The target is an anti-sigma factor antagonist from Bacteroidota.

Target sequence: MKYQTELKDNILYIRLEGDLIAGADTQQMIDSVDDMQEGNVLLCAVDLSNVRFMDSSGMGVLVSLLTKFRNRGGELVLIKPSDHIRKLLIVTKLNAIFTIAENDDFAAQFLKESTY

Starting antibody Fv, numbered sequentially along each chain: VH: EVQLLESGGGLVQPGGSLRLSCAASGFTISKYTMSWVRQAPGKGLEWVSSIRRTGDRTYYADSVKGRFTISRDNSKNTLYLQMNSLRAEDTAVYYCARDSYNGVNANGALAVWGQGTTVTVSS VL: QAVLTQPASLSASPGASASLTCTLRSGDSVRDYTIYWYQQKPGSPPQYLLRYFSDSDKQQGSGVPSRFSGSKDASANAGILLISGLQSEDEADYYCMILQLIERVFGGGTKLTVL

The predicted pose of the binder on its target:
């Protein structure tokens, strides 16, 4: 699994690629997010558009990221999960706690002028 | 000048229902998450429920889930709490509170509180 | 077992300082949470005082005197509300709060007496 981060308009974008399975690379990503949160970053968008597969450990990574942002009063949104990932979110009832955005513009609108 | 005013409290028997209202003035609730927090006599604060600014997401404490329904009417600048199947342990002062506006330095604080309305559930 | 633990009472003299603690249960690290503080005087609703995540991410509530400040004690796994230069009007109940995912969780409160 590869990842890239970009801070744009006070939103942390995390672009994921490949298979989302917990491992050393996901831990490195989580540690990087912790460092950025010391810089007062409260809003996050996780781009799943290039994620082919996710297992239960990968869902745990997404919940961990959501928790990190919400526990300090921020928010996280998922961008363009595949049909496979959408079904996993529904079966596990995680669709009740995550917001799904179709694109960056919807994500930014949700995070900034959001349902908050 | 910013104010929240709760109403609709009263004495009710167990199993009964009440609808609380919270009228906002000096600001528009449409920009804010709104919350209900209660305080039983002589006890601490307990979060009850929250609703996002458009009403698309609602959240409840486990103690009230399935019995209470939070709602909002942004055109009337009013927050509601429908309380059904009331129990003695629901006896409390009920406060409505404004979450901070999301953005710069906003984030989860209950920055504006009403004066509260008293609900007593007794046989 | 409680998510947040506060001492039931604390006494301090006028002009002194009071340090109010809000301890997270084991399994939750204070480093990961914004700690919110509220003051409540008898017969009145709570008032928001301040929040603290870090020295770079904190906020004083509107009209709250600068003698109120927040911090954390990582070794005690606790949020701290410091009130310096205590005045008689600071006698009140003080609650801490955190956000856990979608929930707001309050501590049991500390009654501060100014003698």
């Amino acid at each position: 699994m590869k990842y890239q981060t970009e801070l744009k308009d006070n939103i942390l974008y995390i672009r994921l690629e490949g298979d989302l399975i917990a491992g050393a690379d996901t831990q490195q990503m989580i540690d990087s997010v912790d460092d950025m949160q010391e810089g007062n970053v409260l809003l996050c968008a996780v781009d799943l558009s290039n994620v082919r597969f996710m297992d239960s450990s990968g869902m745990g990574v997404l919940v961990s990221l959501l928790t990190k942002f919400r526990n300090r009063g921020g928010e996280l949104v998922l961008i363009k999960p595949s049909d496979h990932i959408r079904k996993l979110l529904i079966v596990t009832k995680l669709n009740a706690i995550f917001t799904i955005a179709e694109n960056d513009d919807f994500a930014a609108q949700f995070l900034k002028e959001s349902t908050y | 000048e910013v104010q929240l005013l709760e109403s609709g409290g009263g004495l009710v028997q167990p199993g009964g229902s009440l609808r609380l209202s919270c009228a906002a003035s000096g600001f528009t609730i449409s920009k804010y998450t709104m919350s209900w927090v209660r305080q039983a006599p002589g006890k601490g604060l307990e979060w009850v429920s929250s609703i996002r600014r458009t009403g698309d997401r609602t959240y409840y404490a486990d103690s009230v889930k399935g019995r209470f329904t939070i709602s909002r009417d942004n055109s009337k600048n009013t927050l509601y709490l429908q309380m059904n199947s009331l129990r003695a342990e629901d006896t409390a002062v009920y406060y409505c509170a404004r979450d901070s506006y999301n953005g710069v330095n906003a984030n989860g604080a209950l920055a504006v509180w009403g004066q509260g309305t008293t609900v007593t559930v007794s046989s | 077992q409680a998510v947040l633990t506060q001492p039931a009472s604390l006494s301090a003299s006028p002009g002194a300082s009071a340090s109010l603690t809000c301890t997270l249960r084991s399994g939750d690290s204070v480093r990961d949470y914004t700690i919110y503080w509220y003051q409540q005087k008898p017969g009145s609703p709570p008032q928001y005082l301040l929040r603290y995540f870090s020295d770079s991410d904190k906020q004083q509530g509107s009209g709250v005197p600068s003698r109120f400040s927040g911090s954390k004690d990582a070794s005690a796994n606790a949020g701290i509300l410091l009130i310096s230069g205590l005045q008689s009007e600071d006698e009140a109940d003080y609650y801490c709060m955190i956000l856990q995912l979608i929930e707001r969780v309050f501590g049991g409160g500390t009654k501060l007496t100014v003698l």

All structures and effects on binding described here are computed, not measured.

## Mutant 1

Heavy-chain R52N+N102R replaces an arginine that salt-bridges target E75 but sits near target R70, and an asparagine that grazes the target's C-terminal tail. Predicted binding is stronger, and this becomes the working design. Neither new residue holds a steady contact, although light-chain S56 gains a backbone hydrogen bond to target N40. Relieving repulsion from R70 may outweigh the lost salt bridge, but the mutations are not tested separately.

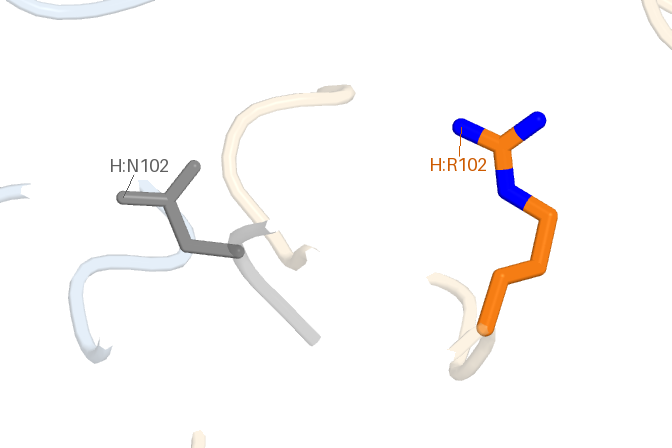
Heavy-chain N102R, with the old binder laid onto the new pose, the old side chain gray and the new orange; target residues, blue elsewhere, are too distant to draw. Each close-up shows one of several predicted models, with close polar atoms joined by dashes; the text follows the consensus of the predictions, so the two can differ.

## Mutant 2

In heavy-chain R53K+N105Y, the outgoing arginine pairs with target E113, while the asparagine has no steady partner. The pair is predicted to be harmless but no better, and is dropped. Lysine keeps the salt bridge, suggesting that either cation serves, and tyrosine only brushes target L42 and G73.

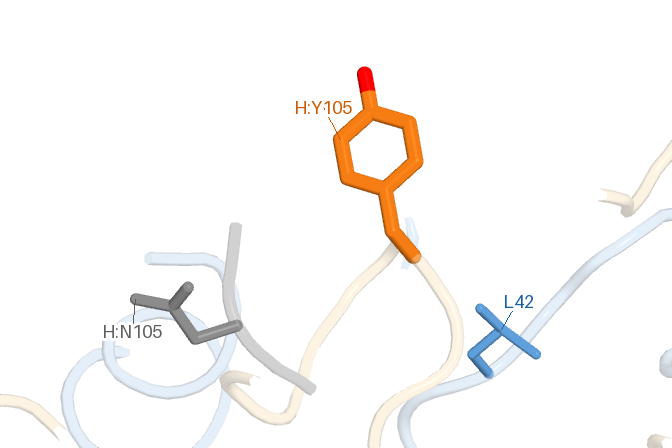
Heavy-chain N105Y beside target L42, with the old binder laid onto the new pose.

## Mutant 3

Light-chain L99S+I102L alters CDR-L3, where L99 skims target R70, N71 and G73, and I102 rests against target I97. The mutant underperforms in silico. L102 still reaches I97, but the pose shifts, and heavy-chain R57 loses its bond to target N95 while CDR-H3 gains contacts. The original side chains may help seat the antibody.

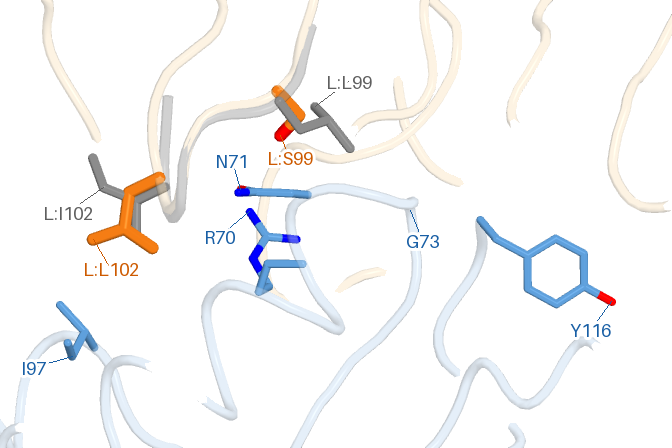
Light-chain L99S+I102L with target R70, N71, G73, I97 and Y116.

## Mutant 4

Heavy-chain R57Q accompanies light-chain F53L+L101Y. R57 hydrogen-bonds to the backbone of target N95, A96 and F98; F53 lies against target R72; L101 contacts target L66, I97 and N71. Predicted binding is much weaker. Both light-chain replacements retain their partners, but glutamine makes none of arginine's bonds, the pose moves, and light-chain D57 loses its salt bridge to R72. The shorter, neutral glutamine is a plausible culprit.

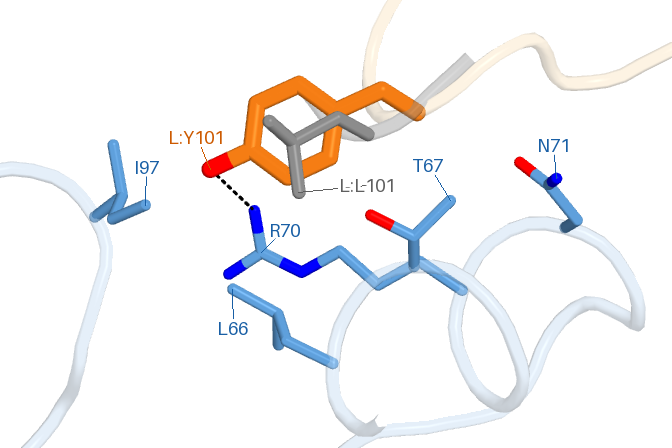
Light-chain L101Y among target L66, T67, R70, N71 and I97.

## Mutant 5

Heavy-chain R57L with light-chain F53K+L99K replaces the same backbone-binding arginine, the ring on target R72, and the leucine near target R70. This is predicted to destabilize the complex severely. No reliable pose emerges, so the reasons are conjecture: leucine's side chain cannot donate hydrogen bonds, and both lysines would approach target arginines.

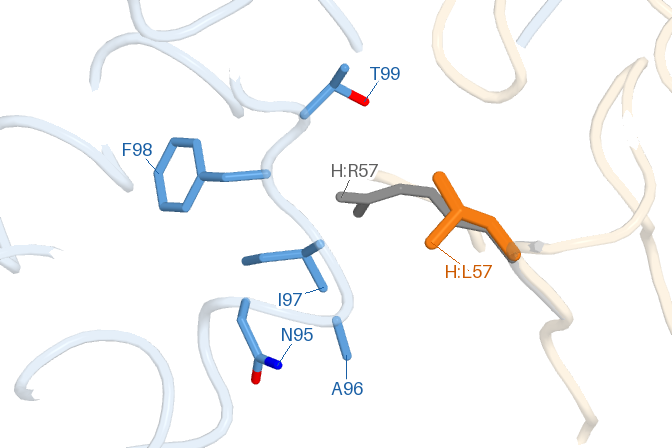
Heavy-chain R57L laid onto the earlier pose, with target N95 through T99.

## Mutant 6

Light-chain T34R+S56R+L101P changes three hydrogen-bonding residues: T34 engages target N71 and R72, S56 target N40, and L101 target N71. The combination is expected to reduce affinity sharply. The antibody cannot be placed with confidence. Proline may distort CDR-L3, and the incoming R34 may repel target R72.

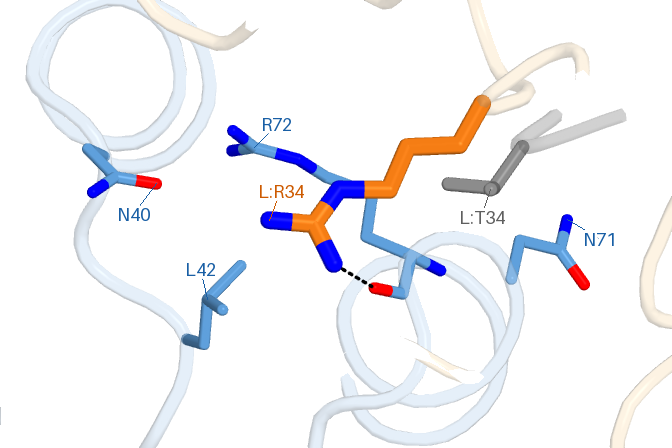
Light-chain T34R with target N40, L42, N71 and R72.

## Mutant 7

Heavy-chain Y59F+N107L replaces a tyrosine that bonds to the target's A96 backbone and leans on its Y116, and an asparagine grazing target G73. Predicted binding is essentially unchanged, so the working design stays. Phenylalanine loses the hydrogen bond while leucine settles against target G73 and G74, possibly an even trade.

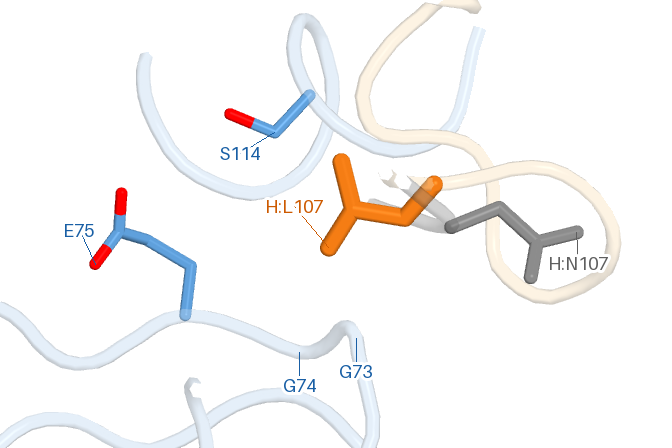
Heavy-chain N107L with target G73, G74, E75 and S114.

## Mutant 8

Heavy-chain T33R+R57P+D99T alters two residues resting on target T115, along with the arginine holding the target's N95, A96 and F98 backbone. The set is predicted to be harmful. R33 finds a salt bridge with target E75, but proline merely brushes A96 and the pose shifts. The new ion pair apparently cannot repay the lost contacts.

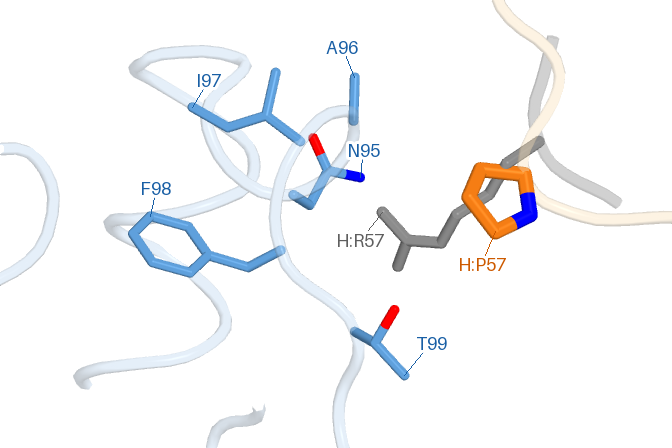
Heavy-chain R57P beside target N95 through T99.

## Mutant 9

Heavy-chain N105T, at a position without steady contacts, joins light-chain T34S+F53Y, where both old residues touch target R72. Predicted binding weakens. Serine and tyrosine preserve their predecessors' interactions and T105 remains unengaged, so the contacts do not explain the loss.

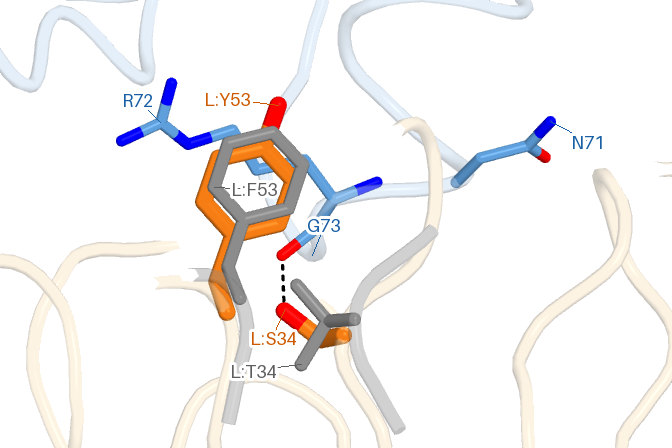
Light-chain T34S+F53Y with target N71, R72 and G73.

## Mutant 10

Heavy-chain T33G+Y101R comes with light-chain L101I. T33 rests on target T115 and Y116, Y101 has no steady partner, and L101 covers target L66 and I97. The mutant outperforms in silico and becomes the working design. Glycine loses contact, arginine grazes T115, and isoleucine keeps only the backbone bond to target N71. With packing reduced, the gain has no evident structural explanation.

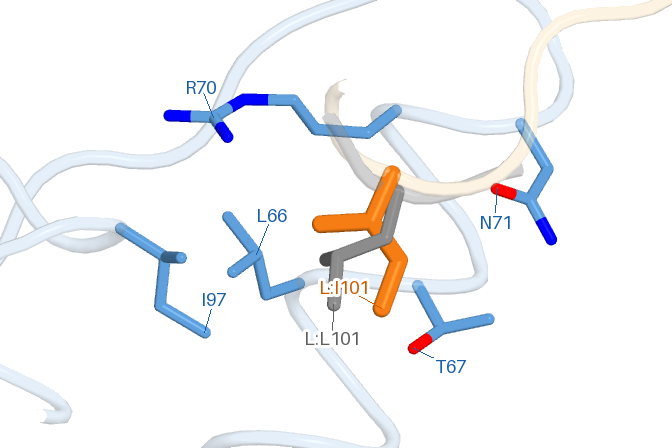
Light-chain L101I with target L66, T67, R70, N71 and I97.

## Mutant 11

Light-chain T34S+R104W trims the threonine bonded to target N71 and R72 and replaces an arginine bonded to target Y116. This is predicted to stabilize the complex, and both mutations carry forward. Serine retains the bonds, while tryptophan has no steady target contact. Heavy-chain I51 now bonds to Y116, and light-chain L99 and I101 engage target R70, so the benefit may be indirect.

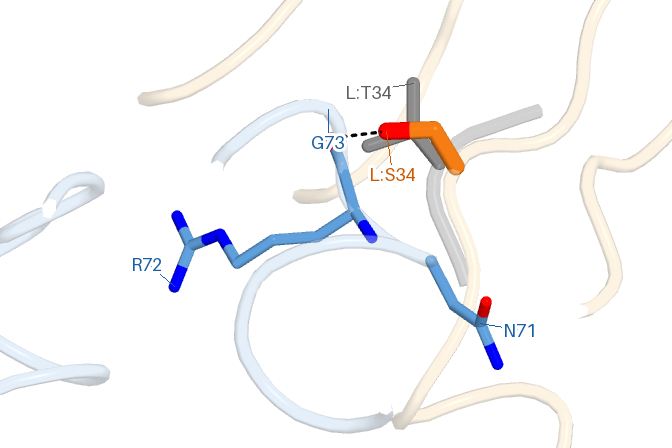
Light-chain T34S beside target N71, R72 and G73.

## Mutant 12

Heavy-chain T54D joins light-chain F53Y+Q100D. T54 has no steady partner, F53 lies on target R72, and Q100 skims target N71. The trio is expected to enhance affinity and enters the working design. The mutated positions' contacts hardly change, but heavy-chain R53 and G103 gain backbone-to-backbone bonds with target Y116 and G73, respectively, as the I51 bond disappears. Added negative charge may suit this arginine-bearing surface, although neither aspartate forms a salt bridge.

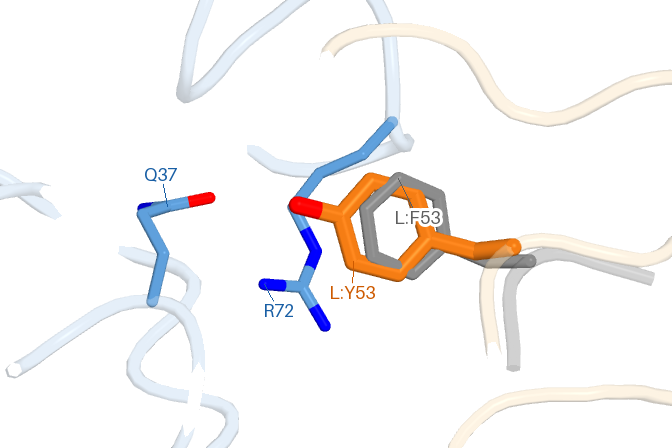
Light-chain F53Y with target Q37 and R72.

## Mutant 13

Heavy-chain R57Y is combined with light-chain D32L+S34E. R57 still holds the target backbone, D32 pairs with target K68 near target D34, and S34 bonds to target N71 and R72. The mutant underperforms badly in silico. Glutamate gains a salt bridge to R72, but the old hydrogen bonds and the K68 pairing vanish as the pose shifts. Those losses probably outweigh the new attraction.

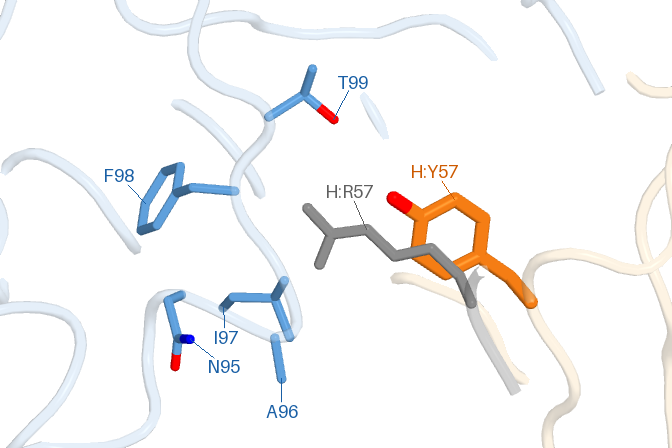
Heavy-chain R57Y beside target N95 through T99.

## Mutant 14

Light-chain D57E+L99Y lengthens the acid paired with target R72 and enlarges the leucine that contacts target R70 and N71. Predicted binding is far weaker. The salt bridge survives, but position 99 loses its backbone bond to N71, and heavy-chain K31 and R102 lose bonds to target T115 and F110. The extra bulk may disturb a close fit.

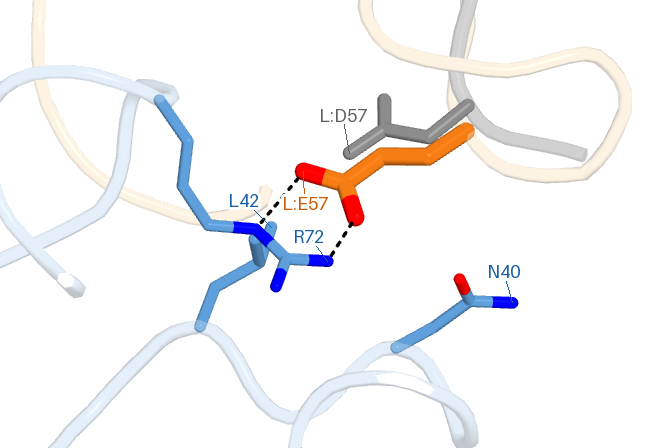
Light-chain D57E with target N40, L42 and R72.

## The final design

Mutant 12 is the best overall, with predicted binding far stronger than at the start. It carries heavy-chain T33G+R52N+T54D+Y101R+N102R and light-chain T34S+F53Y+Q100D+L101I+R104W.

Final sequence: VH: EVQLLESGGGLVQPGGSLRLSCAASGFTISKYGMSWVRQAPGKGLEWVSSINRDGDRTYYADSVKGRFTISRDNSKNTLYLQMNSLRAEDTAVYYCARDSRRGVNANGALAVWGQGTTVTVSS VL: QAVLTQPASLSASPGASASLTCTLRSGDSVRDYSIYWYQQKPGSPPQYLLRYYSDSDKQQGSGVPSRFSGSKDASANAGILLISGLQSEDEADYYCMILDIIEWVFGGGTKLTVL

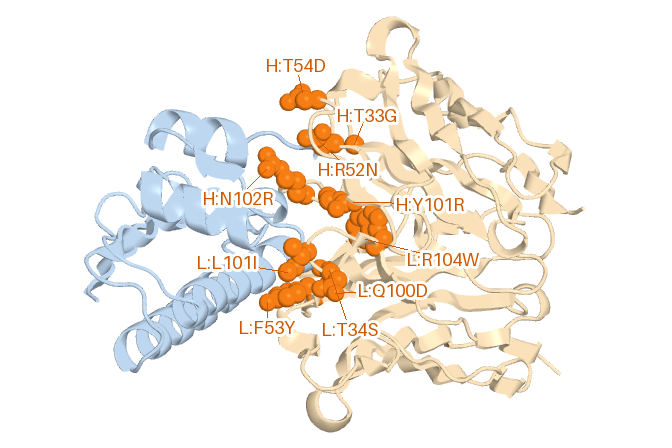
The final complex, with the target pale blue, the binder pale orange, and side chains that differ from the start as orange spheres.

## What this target wants

The predictions favor arginine at heavy-chain 57, bonding to the backbone of target N95, A96 and F98. Every mutant replacing it fares worse, though none changes it alone. They also favor a cation at heavy-chain 53 for target E113, and the best model lays heavy-chain R101 and R102 against target Y116.

Around target R70, N71 and R72, the favored light chain offers a small hydroxyl residue at 34, an aromatic ring at 53, aspartate at 57 and leucine at 99. Aliphatic residues at light-chain 101 and 102 cover target L66 and I97. Light-chain T34S and F53Y each appear in both improved and weakened mutants, so neither is an established gain.

The predictions argue against extra positive charge facing target R70 or R72, proline at hydrogen-bonding positions, and trading backbone hydrogen bonds for a new salt bridge.